# Designing a nanobody against an archaeal GRAM domain-containing protein

Target, a GRAM domain-containing protein from Archaea: MKRVLPKGERLIMESWCKYIGGHSKLKERASGFLLLTNKRIVFESLVGAPFSKRPEVTMDIPLYAVKEMKLLEPGFIRKSVLTIVYVSPKESSKEEPSFLVKDYEGWVNALNKIKLGGISLV

Starting nanobody, numbered sequentially along its chain: QVQLQESGGGLVQAGGSLRLSCAASGNLSGLVDMGWYRQAPGKERELVAGIDDDGSTDYADSVKGRFTISRDNAKNTVYLQMNSLKPEDTAVYYCAVELFRRGRGFTPIIYWGQGTQVTVSS

All structures and binding effects here are computed rather than measured, and may be mistaken.

## 1. V32I/D33S

Q: In the binder's CDR1, V32 touches target W16 and K53. Binder D33 meets target P50, F51 and K53 and hydrogen-bonds to the F51 backbone. What does V32I/D33S do?

A: The pair is predicted to be harmless, and the starting design remains the running best. I32 also reaches target L46, while S33 loses K53 but keeps the hydrogen bond. A charge at position 33 may therefore be dispensable.

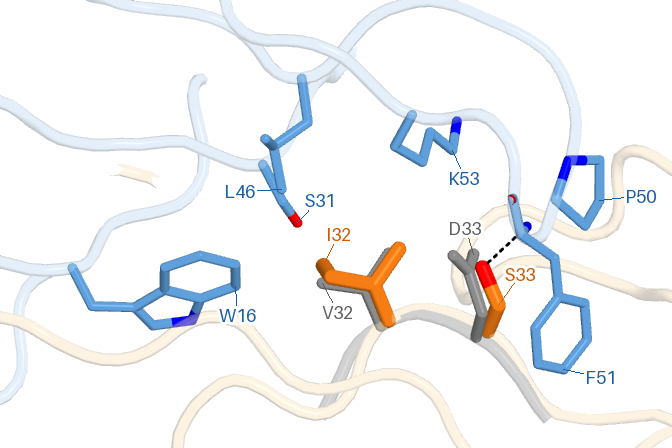
V32I/D33S near target W16, L46, F51 and K53, with old side chains gray, new ones orange and target residues blue. The close-ups each come from a single predicted structure, whose polar contacts are dashed; the text counts only contacts that most of the models share.

## 2. F100Y

Q: Binder F100, in CDR3, rests against target W16, F33 and L46. How does F100Y fare?

A: It is predicted to be helpful and becomes the running best. Y100 keeps W16 and L46 but leaves F33. Its hydroxyl may suit a partly exposed site, though the contacts do not explain the gain.

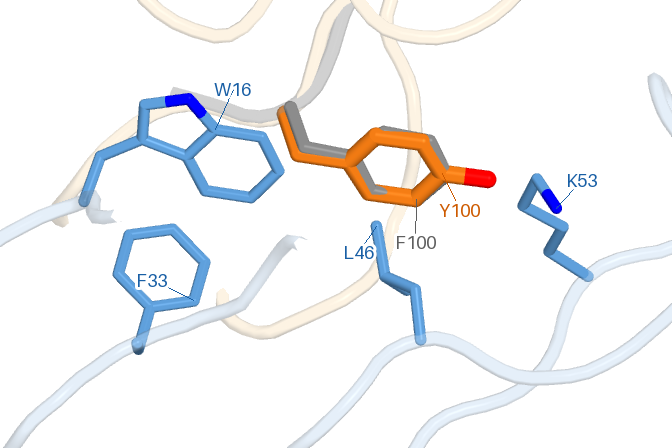
F100Y beside target W16, F33, L46 and K53.

## 3. D33E

Q: Binder D33 hydrogen-bonds to the backbone of target F51. What happens when D33E lengthens the side chain?

A: The mutation is predicted to be harmful and is dropped. E33 still touches target P50, F51 and K53, but loses the hydrogen bond. Since serine keeps that bond, length probably matters more than charge.

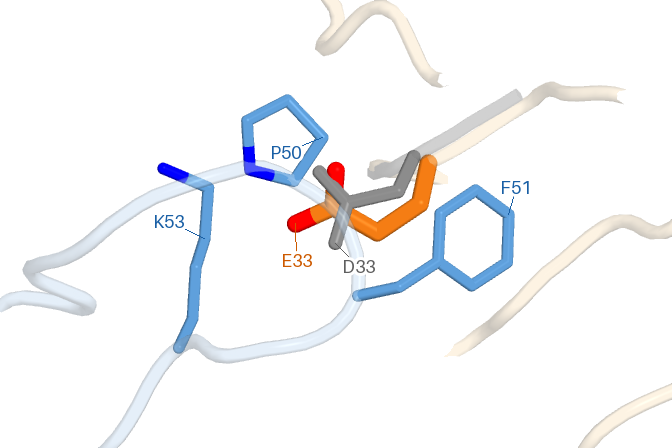
D33E beside target P50, F51 and K53.

## 4. V32S/G35Y

Q: In CDR1 of the running best, V32 contacts target W16, L46 and K53, and G35 grazes target F51. What follows from V32S/G35Y?

A: This design is predicted to be very harmful to binding and is discarded. It cannot be placed reliably on the target. Serine may remove useful nonpolar contact, or tyrosine may crowd F51, but their effects cannot be separated.

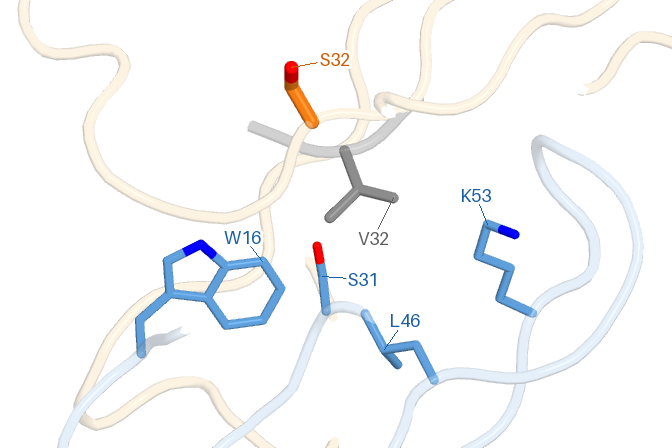
V32S laid onto the earlier design's pose, near target W16, S31, L46 and K53.

## 5. G103I

Q: Binder G103, in CDR3, only brushes target M1. What is the effect of G103I?

A: The prediction is that it is harmless, so the running best stands. I103 makes only faint contact with target E14, suggesting that the added bulk finds no pocket. Elsewhere, binder I110 gains target F51, while binder V32 and Y100 lose target W16.

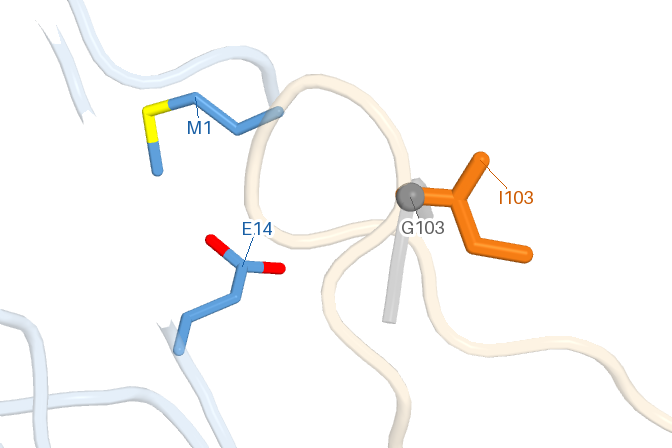
G103I near target M1 and E14.

## 6. G30I/D58L

Q: Binder G30, in CDR1, lies at the edge of target W16, and binder D58, in CDR2, touches target A49. How does G30I/D58L compare?

A: Together the mutations are predicted to be harmful, and neither is kept. I30 meets target W16 and F33, and L58 meets target A49 and P50. However, binder D53 loses its bonds to target K18 and S31, and binder D54 its salt bridge to target R29. The added nonpolar contact may not repay these polar losses.

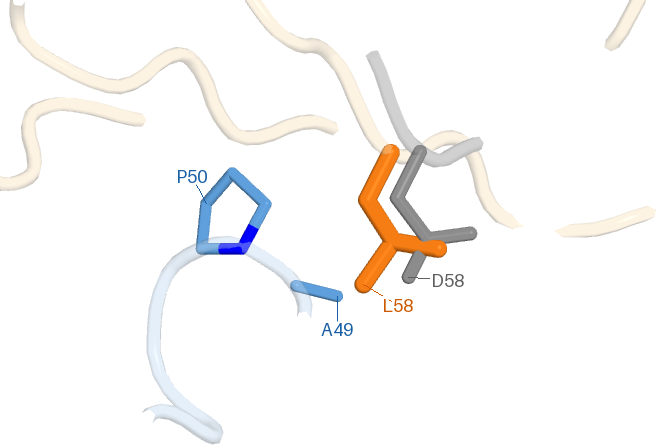
D58L beside target A49 and P50.

## 7. D52R/G103S

Q: Binder D52, in CDR2, forms a salt bridge with target K53, while binder G103 skims target M1. What does D52R/G103S do?

A: It is predicted to be very harmful and is set aside, with no dependable model of the complex. Placing a positive arginine beside K53 is the likelier cause, although this design does not isolate it.

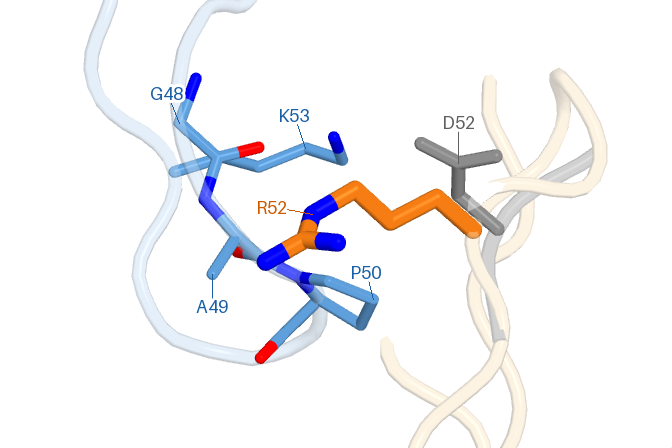
D52R laid onto the earlier design's pose, near target G48, A49, P50 and K53.

## 8. D52Y

Q: Binder D52 also lies against the target K53 it pairs with. What happens with D52Y alone, which puts an uncharged ring there?

A: A very harmful effect is predicted, and D52 stays. The binder's placement becomes uncertain. The lost salt bridge, the larger side chain or both could be responsible.

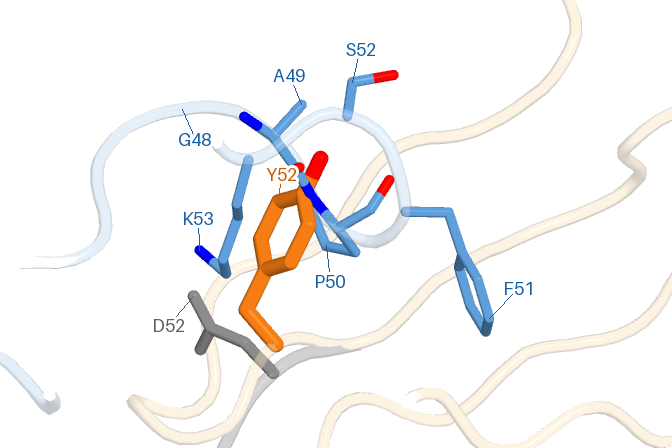
D52Y laid onto the earlier design's pose, beside target residues G48 through K53.

## 9. A96S

Q: Binder A96, at the base of CDR3, touches target F51. How does the small change A96S fare?

A: It is predicted to be harmful, so alanine is retained. S96 still touches F51, but a hydroxyl probably pays a price for leaving water to sit beside a nonpolar ring.

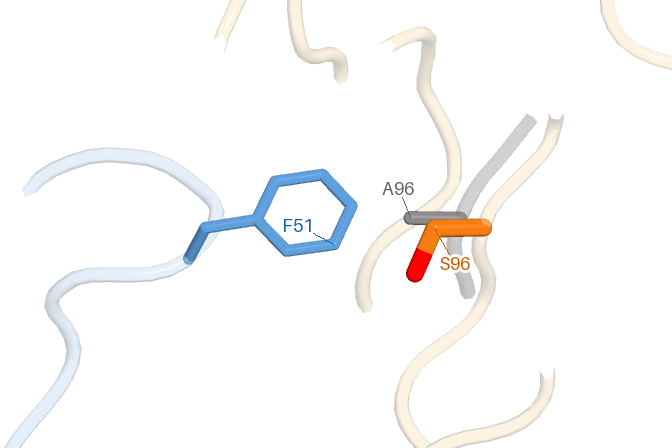
A96S beside target F51.

## 10. A96I

Q: Binder A96 offers target F51 a single methyl group. What if A96I supplies a larger nonpolar side chain?

A: This too is predicted to be harmful and is not kept. I96 contacts F51, but binder Y37 loses that ring and binder V32 loses target K53. The branched side chain seems to disturb its neighbors, so the position appears to favor something both small and nonpolar.

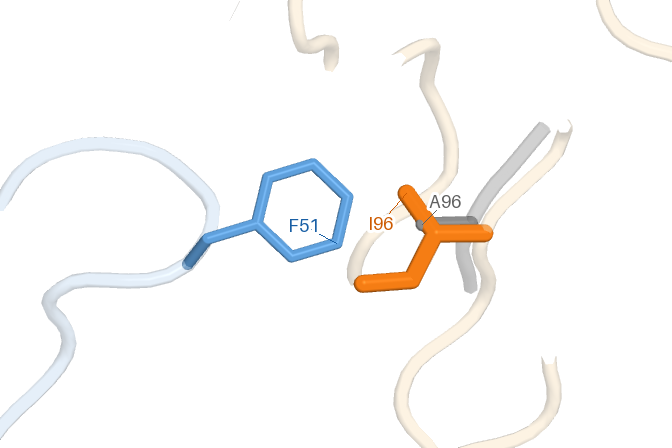
A96I beside target F51.

## 11. G105D

Q: Binder G105, in CDR3, has only glancing contact with target M1 and F33. What does G105D do?

A: The mutation is predicted to be helpful and joins F100Y in the running best. D105 contacts target K2, and binder R104 gains a backbone-to-backbone hydrogen bond with target R3. An acid plausibly suits this positive stretch. The bridge from binder D54 to target R29 disappears even as the design improves, so it seems dispensable.

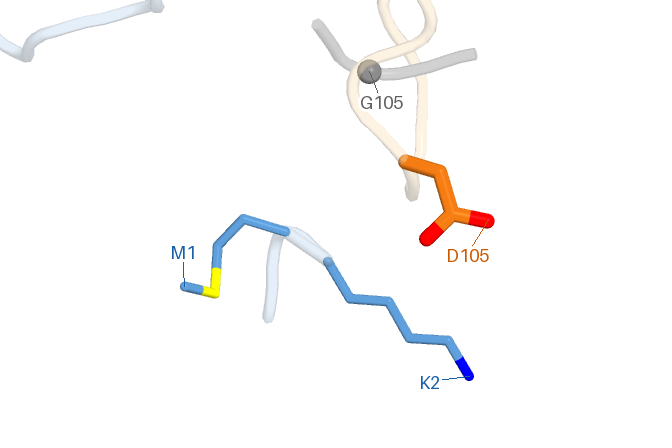
G105D near target M1 and K2.

## 12. D52I

Q: Binder D52 pairs with target K53. How does D52I, a compact nonpolar replacement, compare?

A: It is predicted to be very harmful and is rejected, yielding no trustworthy bound arrangement. Basic, aromatic and aliphatic replacements all share this result, which points to the lost salt bridge more than to bulk alone.

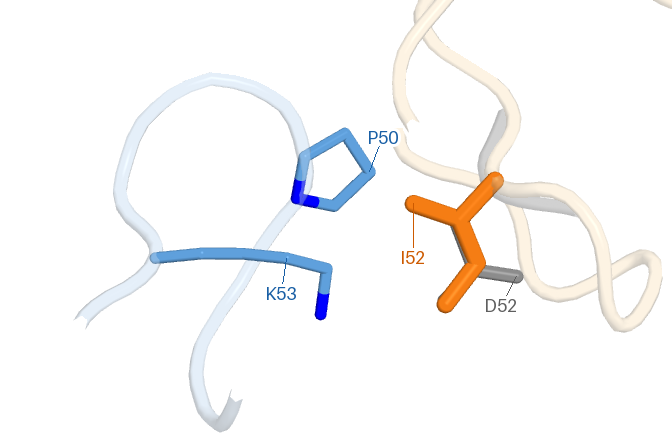
D52I near target P50 and K53.

## 13. E98M

Q: Binder E98, in CDR3, lies against target F51. What is the effect of E98M?

A: Methionine is predicted to be helpful and is carried forward. M98 touches the same ring, so the gain probably reflects chemistry: a flexible nonpolar chain suits phenylalanine better than a carboxylate does.

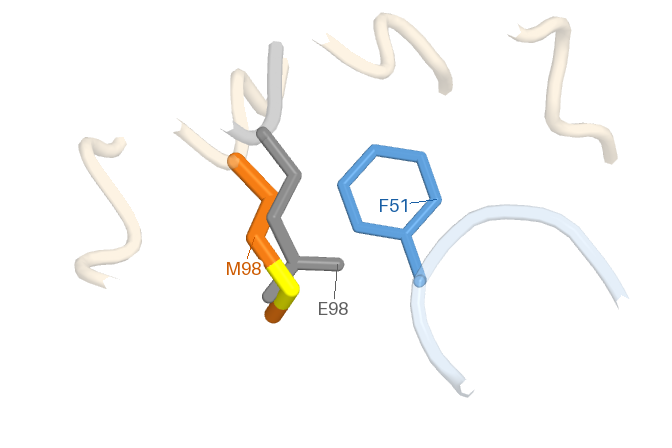
E98M beside target F51.

## 14. S29D/R104D

Q: Binder S29, in CDR1, just reaches target W16. Binder R104, in CDR3, shares a backbone hydrogen bond with target R3. What does S29D/R104D do?

A: The pair is predicted to be helpful and gives the new running best. D29 hydrogen-bonds to target W16 and forms a salt bridge with target K102. D104 keeps the backbone bond and adds a salt bridge with R3. Both acids find positive partners, so either or both may account for the gain.

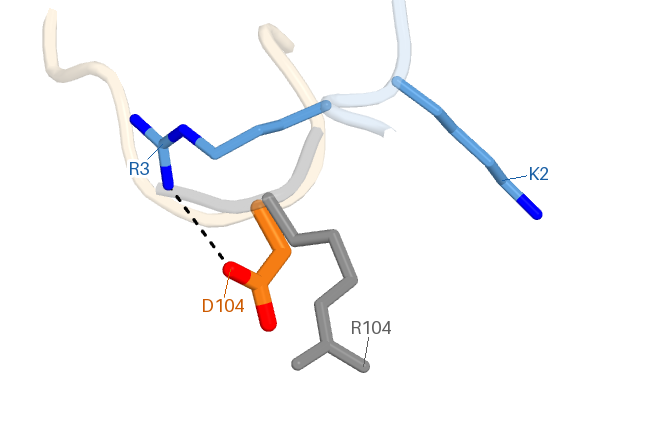
R104D near target K2 and R3.

## 15. M98K/D104G

Q: Binder M98 contacts target F51, and binder D104 holds target R3 through both backbone and side chain. How does M98K/D104G fare?

A: It is predicted to be harmless, leaving the running best unchanged. K98 touches F51 and hydrogen-bonds to its backbone, while binder Y100 loses its own bond there. G104 keeps the backbone bond to R3 without the salt bridge. Lysine's long chain may stand in for methionine, or the mutations may offset each other.

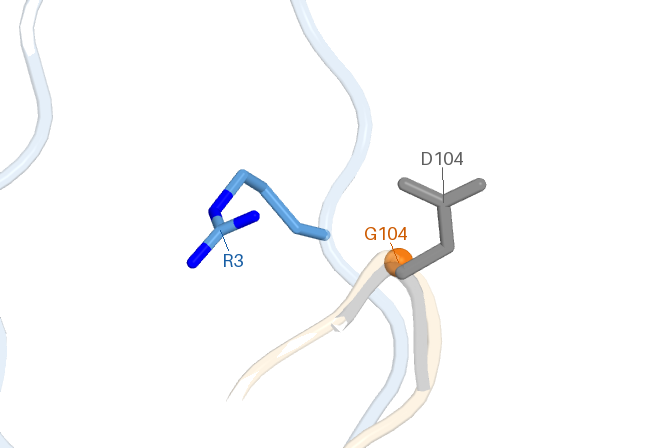
D104G beside target R3.

## What this target wants

The best design overall is design 14, carrying S29D/E98M/F100Y/R104D/G105D. It is predicted to bind far better than the start, with a confidently modelled interface.

Its sequence: QVQLQESGGGLVQAGGSLRLSCAASGNLDGLVDMGWYRQAPGKERELVAGIDDDGSTDYADSVKGRFTISRDNAKNTVYLQMNSLKPEDTAVYYCAVMLYRRGDDFTPIIYWGQGTQVTVSS

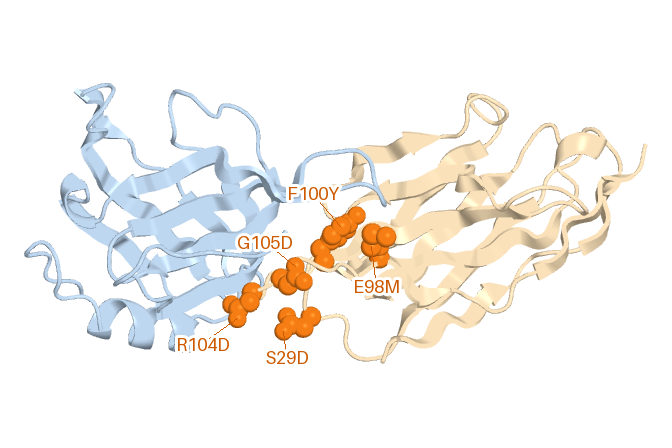
The final complex, with the target pale blue, the binder pale orange and side chains that differ from the start as orange spheres.

The predictions favor a snug, largely nonpolar cradle for target F51, built from binder Y37, L47, A96, M98 and I110. Position 96 does best as alanine, and 98 as a long chain without negative charge. Short, polar D33 and the tyrosine at 100 hydrogen-bond to the F51 backbone, while binder L31 and F106 cover the target patch around W16, F33 and L46.

They also favor acids facing the target's basic residues. Binder D52 opposite target K53 is the clearest case. Binder D53 and D54 pair with target K18, binder D29 with target K102, and binder D104 and D105 lie along target R3 and K2.

The predictions argue against replacing D52, lengthening D33, or adding polarity or bulk at 96. They also disfavor the V32S/G35Y combination, and nonpolar contact gained at the expense of CDR2's polar bonds.